A 73-residue, three-helix minibinder against a tetratricopeptide repeat protein

The target is a tetratricopeptide repeat protein from Brachyspira pulli, possibly one domain of a longer chain.
Target sequence: MKEIDNSFINNSNDDLLEQGKLYYKDDNYEEAIIYFKNASELFPNNFDNWYWLGRSYNNNGNYEEAIRCLKKAVELKDNDWNNWYFLGTAYSLNDNYEEAVKCFKKVKELNPNSEDFYK
Starting binder sequence, the first template: MSEKEKLKEKVKEELKFYKGKREELKKSDDPRDKQFAKILQVAINILEKYFEDDDAEEYLDLAADIVDRFGEN

In silico complex, binder last:
């Protein structure tokens, strides 16, 4: 069976993501960062690696690092409203308010609420 | 009171509400509450930055949308 090599390759990125997400869910963002950073270095073209790394930096208070990672995720896939949302939160917490507003407007564009809550 | 003054009062009321809730959540040991406090801080930052802007209603809507989406993530 020749599929073992492909399976092991996919499990390596998937394994790093799974382990990072377990730490993330446990609010252990420093450890989650280690796993997601390794994933991003080994598999730099995978959107999920940069997305989860950026979210982890956000929760850990590393807003400049979060911005860099979430912008890389935008380069890989620019239509994920969750990524734009966390990029906006990172910009806002880093006092980059004009950039944050642009991100939140993009969120509404990509995933508009059918019933505006305050309109 | 003018329409612009009514809008500024609405922003002040929302800021007071978000700030009060943020302080309550910051006292909690629940990590989810601490994350929500950060989201409220994002909403507060937007409203405080654009408090005097002619588009204040738009920023009220954005702040509410930011907070509402927290439960979806």
């Amino acid at each position: 069976m020749k599929e073992i090599d492909n399976s092991f390759i996919n499990n390596s990125n998937d394994d790093l993501l799974e382990q990072g997400k377990l730490y993330y869910k446990d609010d252990n963002y420093e450890e989650a960062i280690i796993y997601f950073k390794n994933a991003s270095e080994l598999f730099p073209n995978n959107f999920d690696n940069w997305y989860w790394l950026g979210r982890s930096y956000n929760n850990n208070g590393n807003y400049e690092e979060a911005i860099r990672c979430l912008k890389k995720a935008v380069e890989l896939k620019d239509n994920d409203w969750n990524n734009w949302y966390f990029l906006g939160t990172a910009y806002s917490l880093n006092d980059n308010y004009e950039e944050a507003v642009k991100c939140f407007k993009k969120v509404k564009e990509l995933n508009p609420n059918s019933e505006d809550f305050y309109k | 009171m003018s329409e612009k003054e009514k809008l500024k009062e609405k922003v002040k009321e929302e800021l007071k509400f978000y700030k009060g809730k943020r302080e309550e959540l910051k006292k909690s040991d629940d990590p989810r509450d601490k994350q929500f406090a950060k989201i409220l801080q994002v909403a507060i930052n937007i409203l405080e930055k654009y408090f005097e802007d002619d588009d204040a209603e738009e920023y009220l809507d954005l702040a509410a949308d930011i907070v509402d989406r927290f439960g979806e993530n």
All structures and all verdicts on binding below were computed from predicted interfaces; none was measured.

Predicted consequence of Asn45Gly + Ile46Leu: weakened binding. Both positions are in the binder's second helix. Asn45 had hydrogen-bonded to the backbone of the target's Ser92 and packed on its Tyr97, while Gly45 held no steady contact. Ile46 had only grazed the target, and Leu46 did little more, near Val101. Glycine has no side chain to replace what asparagine offered, which probably contributed. The template was unchanged.

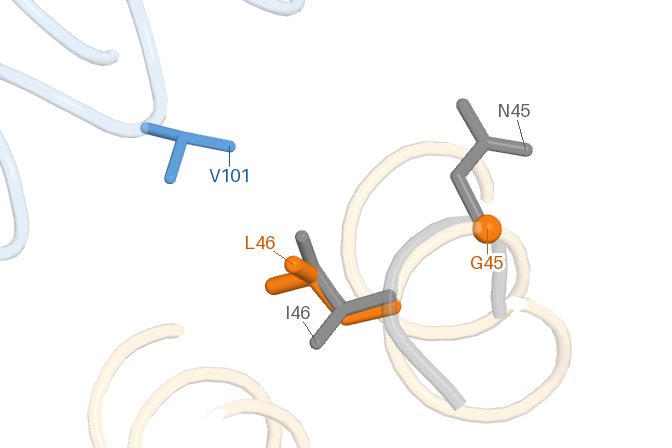
Close-up of Ile46Leu + Asn45Gly near the target's Val101, with the old side chains in gray, the new ones in orange, the target's residues in blue and the old binder laid onto the new pose. Throughout, dashed lines are the polar contacts of just the one model drawn; some don't hold up in repeat predictions, and the text doesn't count them.

The Ile39Val + Asp65Ala variant was built from the same template. Toward the target, it was predicted to be a far weaker binder. Ile39, in helix 2, had lightly touched the target's Tyr85 and Thr89; Val39 had no steady contact. In helix 3, Asp65 had packed on Lys108 and hydrogen-bonded to Asn113, whereas Ala65 packed on Phe117 and Tyr118. Losing an acid beside a lysine is a likely part of the cost, though the mutations were not separated. The template stayed.

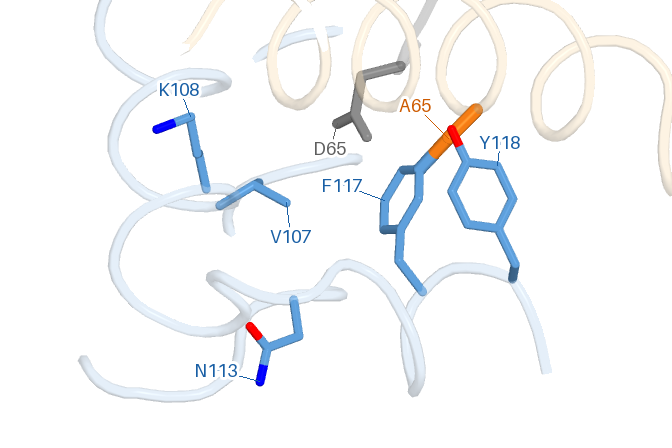
Close-up of Asp65Ala with the target's Val107, Lys108, Asn113, Phe117 and Tyr118.

Predicted binding to the target after Tyr50Val + Arg69Met: sharply reduced, tentatively. Tyr50, in the loop between helices 2 and 3, had packed on the target's Tyr97 and Val101; Val50 reached nothing steadily. Arg69, in helix 3, had packed on Trp81, Tyr85 and Val107 and hydrogen-bonded to the backbone of Asn111. Met69 kept Val107 and added Phe117. The pose also shifted. An uncharged methionine cannot replace arginine's polar contact, one plausible factor. The variant was not carried forward.

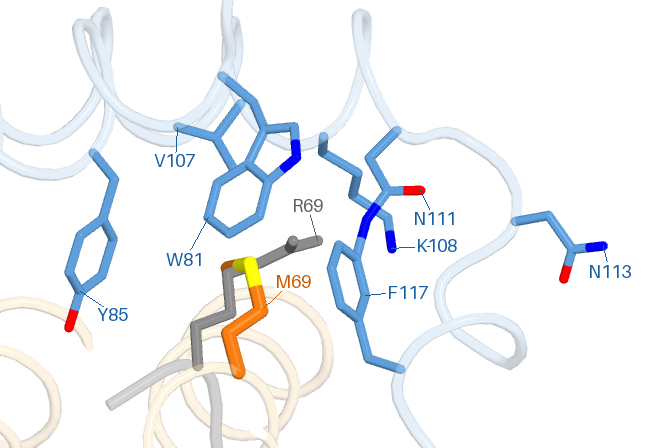
Close-up of Arg69Met with the target's Trp81, Tyr85, Val107, Lys108, Asn111, Asn113 and Phe117.

In comparison to the template, the binder carrying Lys38Gln + Val42Ile showed a large predicted loss of affinity for the target. Both residues are in helix 2. Lys38 had hydrogen-bonded to the backbone of the target's Asn59, but Gln38 made only slight contact with Leu93. Val42 had packed on Thr89, Ser92, Leu93 and Phe104; Ile42 kept all but Leu93. The pose moved, and Arg69 lost its packing on Trp81 and Tyr85. The bulkier isoleucine may have fitted less well. The template stood.

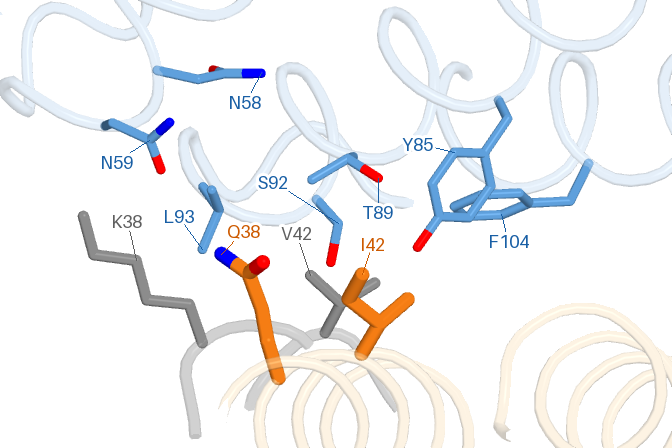
Close-up of Val42Ile + Lys38Gln with the target's Asn58, Asn59, Tyr85, Thr89, Ser92, Leu93 and Phe104.

With Pro31Gln + Lys38Arg in place, the binder was predicted to outperform the template. Both positions are in helix 2. Pro31 had packed on the target's Asp27, and Gln31 did the same. Lys38 had hydrogen-bonded to the backbone of Asn59, while Arg38 packed on Leu93 instead. One contact was traded for another, so the contacts do not explain the gain, nor say which mutation supplied it. This variant became the new template.

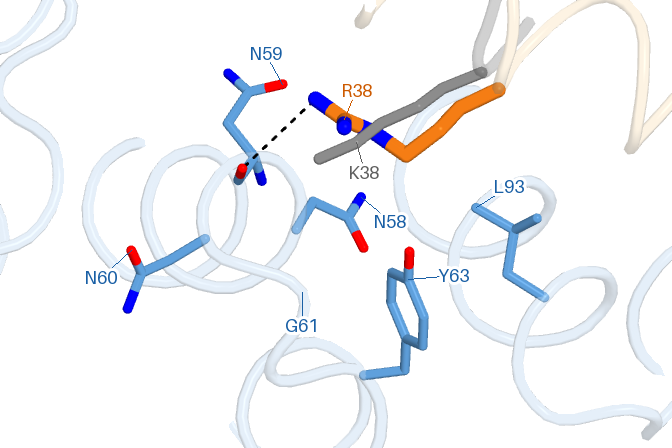
Close-up of Lys38Arg with the target's Asn58, Asn59, Asn60, Gly61, Tyr63 and Leu93.

Predicted consequence of Gln31Asn + Ile66Met: weakened binding. In helix 2, Asn31 kept the packing on the target's Asp27 and added a hydrogen bond to it. In helix 3, Met66 kept the binder's backbone hydrogen bond to Tyr85 and the packing on Phe104, and added packing on Tyr85. Locally nothing was lost; elsewhere, Asn45 lost its hydrogen bond to Ser92 and Ile46 its packing on Val101. The contacts at the mutated positions do not account for the result. The template remained in place.

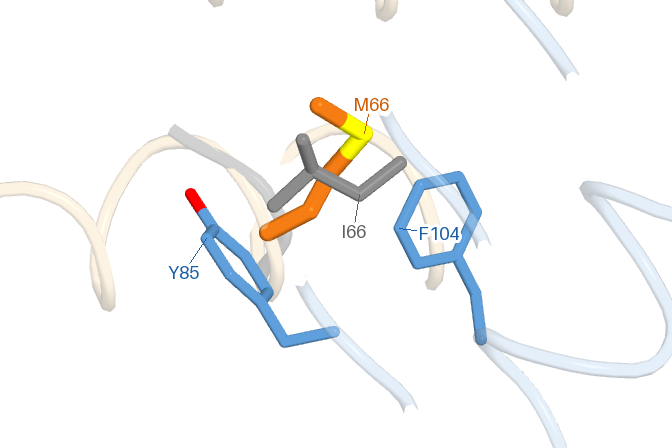
Close-up of Ile66Met with the target's Tyr85 and Phe104.

The Gln35Asn + Arg38Asp variant was built from the current template. Toward the target, it was predicted to be a far weaker binder. Both positions are in helix 2. Gln35 had hydrogen-bonded to the target's Tyr29 and packed on Asn59; Asn35 packed on Leu93 instead. Arg38 had packed on Leu93, while Asp38 only skimmed Ser92, Leu93 and Tyr97. The whole pose shifted. Asparagine's shorter side chain may have failed to keep the old contacts. The template did not change.

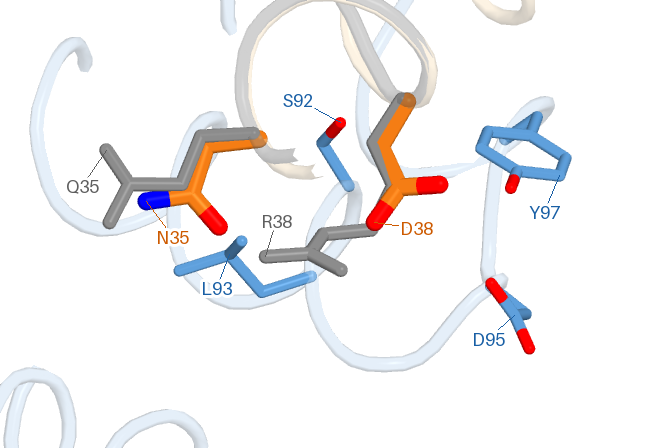
Close-up of Arg38Asp + Gln35Asn with the target's Ser92, Leu93, Asp95 and Tyr97, the old binder laid onto the new pose.

Predicted binding to the target after Val42Ile + Ile66Val: sharply reduced, tentatively. In helix 2, Ile42 still packed on the target's Thr89, Ser92, Leu93 and Phe104. In helix 3, Val66 kept the backbone hydrogen bond to Tyr85 and the packing on Phe104. Nearby, Asn45 exchanged its hydrogen bond to Ser92 for one to Tyr97, and Ile46 lost Val101. Such small contact changes leave the size of the loss unexplained. The template was retained.

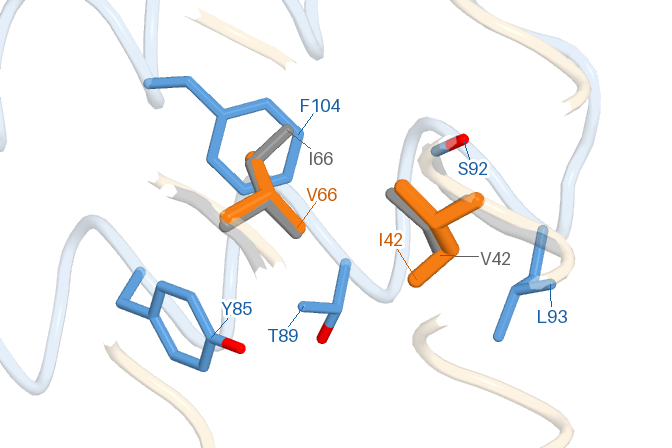
Close-up of Val42Ile + Ile66Val with the target's Tyr85, Thr89, Ser92, Leu93 and Phe104.

In comparison to the template, the binder carrying Tyr50Glu + Ala64Ile showed a large predicted loss of affinity for the target. The loop residue Tyr50 had packed on the target's Val101; Glu50 made no steady contact. Ala64, in helix 3, had been free of the target, and Ile64 packed on Phe117. Exchanging an aromatic ring for a charged side chain beside valine probably hurt, though Ala64Ile may have contributed. The template was kept.

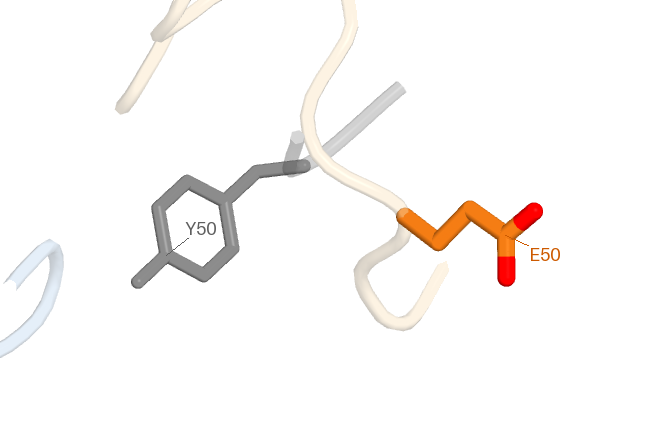
Close-up of Tyr50Glu, the old binder laid onto the new pose, with no target residue close enough to be drawn.

With Gln35Arg + Ile46Pro in place, the binder was predicted to underperform the template. Both positions are in helix 2. Gln35 had hydrogen-bonded to the target's Tyr29 and packed on Asn59, but Arg35 held nothing steadily. Ile46 had packed on Val101 and Phe104; Pro46 kept only Val101. The pose shifted, and Gln31 lost Asp27. Proline is generally a poor fit within a helix, which may have added to the lost contacts. The template was not replaced.

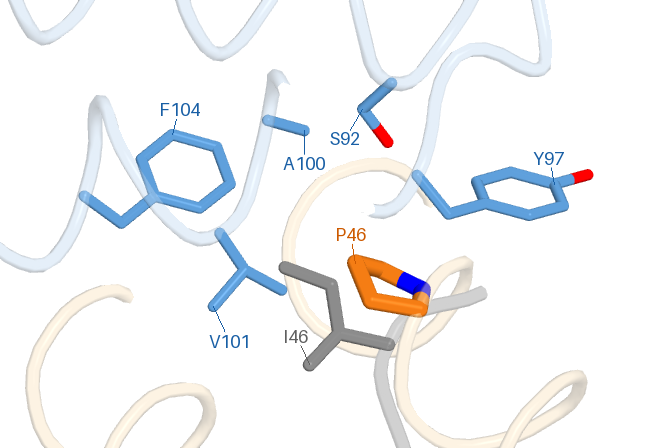
Close-up of Ile46Pro with the target's Ser92, Tyr97, Ala100, Val101 and Phe104.

Predicted consequence of Tyr59His + Glu72Arg: greatly weakened binding. Both positions are in helix 3. Tyr59 had packed on the target's Val101, and His59 had no steady contact. Glu72 had scarcely met Trp81, and Arg72 did not meet the target steadily at all. The pose shifted, costing Gln35 its hydrogen bond to Tyr29 and Val42 its packing on Thr89. That wider disturbance may matter more than either small local loss. The template held.

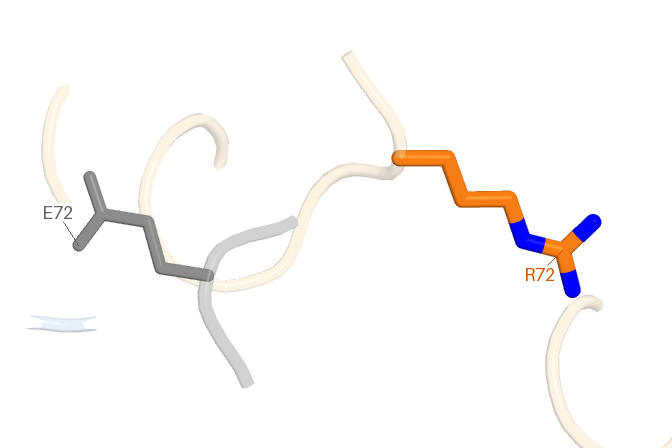
Close-up of Glu72Arg, the old binder laid onto the new pose, with no target residue close enough to be drawn.

The Tyr50Ile + Phe70Met variant was built from the template. Toward the target, it was predicted to be a far weaker binder. Tyr50, in the loop, had packed on the target's Val101, whereas Ile50 had no steady contact. In helix 3, Phe70 and Met70 alike made only slight contact with Tyr85. Isoleucine is greasy but lacks the ring, so hydrophobic character alone may not suffice at position 50. The template carried on unchanged.

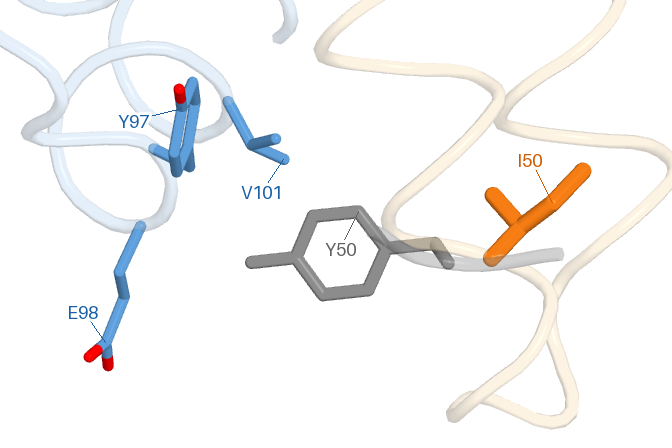
Close-up of Tyr50Ile with the target's Tyr97, Glu98 and Val101.

Predicted binding to the target after Glu58Lys + Leu62Ile: about unchanged, tentatively. Both positions are in helix 3. Glu58 had formed a salt bridge with the target's Lys105, and Lys58 placed a like charge near it. Leu62 had packed on Val101, Phe104 and Lys108; Ile62 kept only Phe104. Losses like these would normally point to a poorer prediction, so the contacts do not explain the near tie. With no gain, the variant was set aside and the template stayed.

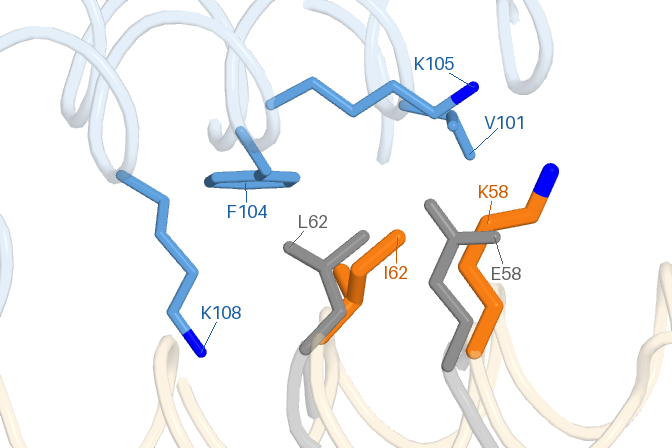
Close-up of Leu62Ile + Glu58Lys with the target's Val101, Phe104, Lys105 and Lys108.

In comparison to the template, the binder carrying Arg38His + Ile39Phe showed a large predicted loss of affinity for the target. Both positions are in helix 2. His38 kept Arg38's packing on the target's Leu93 and added a hydrogen bond to the backbone of Ser92. Phe39 packed on Tyr85, Thr89 and Phe104, where Ile39 had made only light contact. Elsewhere, Asn45 lost its hydrogen bond to Ser92 and Asn73 its packing on Phe86. The larger phenylalanine may have crowded its neighbors. The template was untouched.

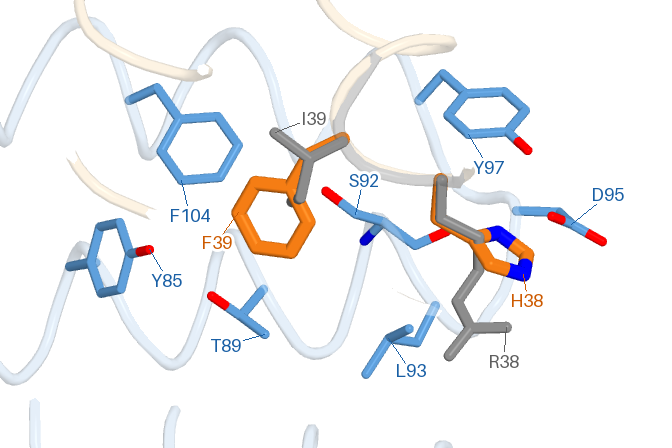
Close-up of Arg38His + Ile39Phe with the target's Tyr85, Thr89, Ser92, Leu93, Asp95, Tyr97 and Phe104, the old binder laid onto the new pose.

With Arg38Asp + Ile66Val in place, the binder was predicted roughly to match the template. In helix 2, Asp38 packed on the target's Leu93 as Arg38 had, despite the reversed charge. In helix 3, Val66 kept the backbone hydrogen bond to Tyr85 and the packing on Phe104, and added packing on Tyr85. Preserved local contacts fit the near tie. The template was not changed.

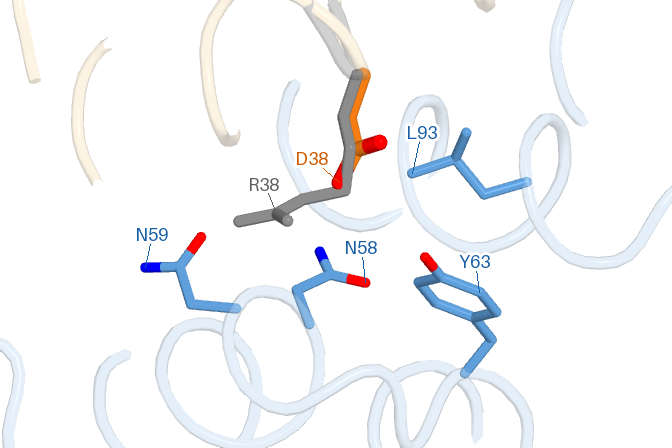
Close-up of Arg38Asp with the target's Asn58, Asn59, Tyr63 and Leu93.

Predicted consequence of Tyr59Thr + Ile66Val: strengthened binding. Both positions are in helix 3. Tyr59 had packed on the target's Val101, and Thr59 made no steady contact. Val66 kept the backbone hydrogen bond to Tyr85 and the packing on Phe104, and added packing on Tyr85. Leu60 also gained Tyr118, and Leu62 gained Lys105. The smaller valine seems to suit this spot, but the gain cannot be assigned to either mutation. This variant became the new template.

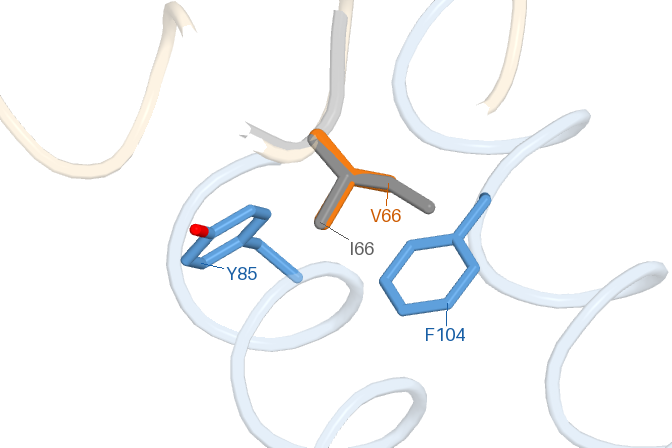
Close-up of Ile66Val with the target's Tyr85 and Phe104.

The Gln35Asn + Tyr50Lys variant was built from that new template. Toward the target, it was predicted to be a far weaker binder. In helix 2, Gln35 had hydrogen-bonded to the backbone of the target's Asn59 and packed on that residue, while Asn35 only brushed it. In the loop, Tyr50 had packed on Val101, whereas Lys50 sat near Lys105 with a like charge. Lost packing and charge repulsion both plausibly contributed. The template kept its place.

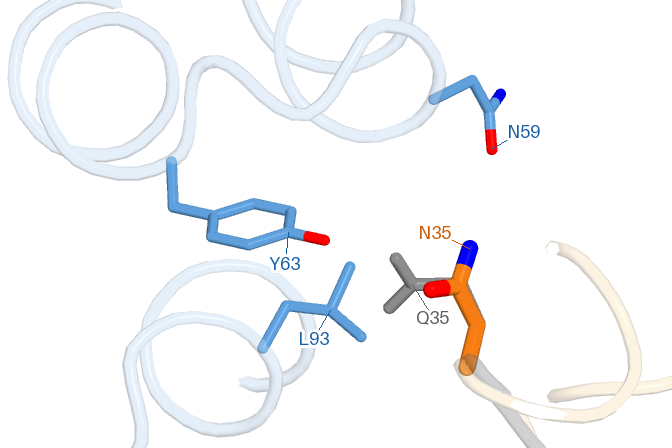
Close-up of Gln35Asn with the target's Asn59, Tyr63 and Leu93, the old binder laid onto the new pose.

The best design overall carries Pro31Gln + Lys38Arg + Tyr59Thr + Ile66Val, and is predicted to bind far better than the starting design.
Best binder sequence: MSEKEKLKEKVKEELKFYKGKREELKKSDDQRDKQFARILQVAINILEKYFEDDDAEETLDLAADVVDRFGEN

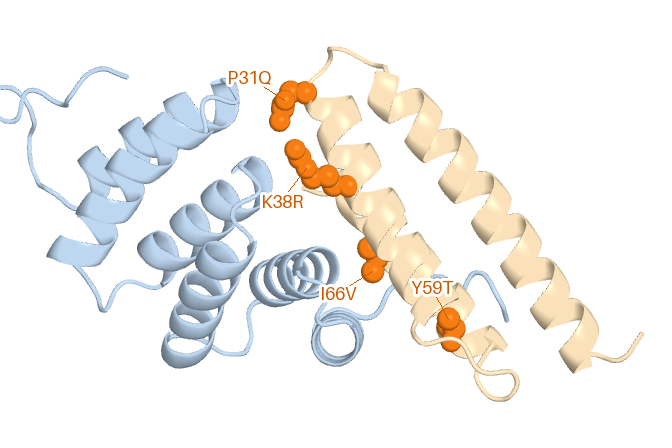
The whole final complex, with the target in pale blue, the binder in pale orange and the side chains that differ from the start as orange spheres.

What the predictions favor for this target is a binder whose second and third helices carry the interface, with an aromatic residue in the loop between them. Tyr50 has the most consistent support: valine, glutamate, isoleucine and lysine there all came with large predicted losses, though always beside another mutation. Keep tyrosine facing the target's Val101.

In helix 2, position 42 favors valine against Thr89, Ser92, Leu93 and Phe104. Isoleucine came with a large loss twice, and one partner, Ile66Val, was tolerated elsewhere. Gln35 is also worth keeping near Asn59, since asparagine and arginine both accompanied losses. Asn45, a polar partner for Ser92, and Ile46, a hydrophobic one for Val101 and Phe104, look worth keeping, on thinner evidence. So does Ile39, where both smaller valine and larger phenylalanine came with large losses. Position 38 is more permissive: arginine was in a winning pair and aspartate in a near tie.

In helix 3, a compact hydrophobic residue suits position 66 against Tyr85 and Phe104, and valine is the present choice. Asp65 beside Lys108, and Arg69 reaching Trp81, Tyr85, Val107 and Asn111, are best left alone, though each was tested only once and in company. Position 59 does not need its tyrosine, since threonine was in a winning pair. The salt bridge from Glu58 to Lys105 looks sensible but not essential, given the near tie without it. Above all, avoid trading the loop tyrosine for a charged or merely greasy side chain, enlarging Val42, or shortening Gln35.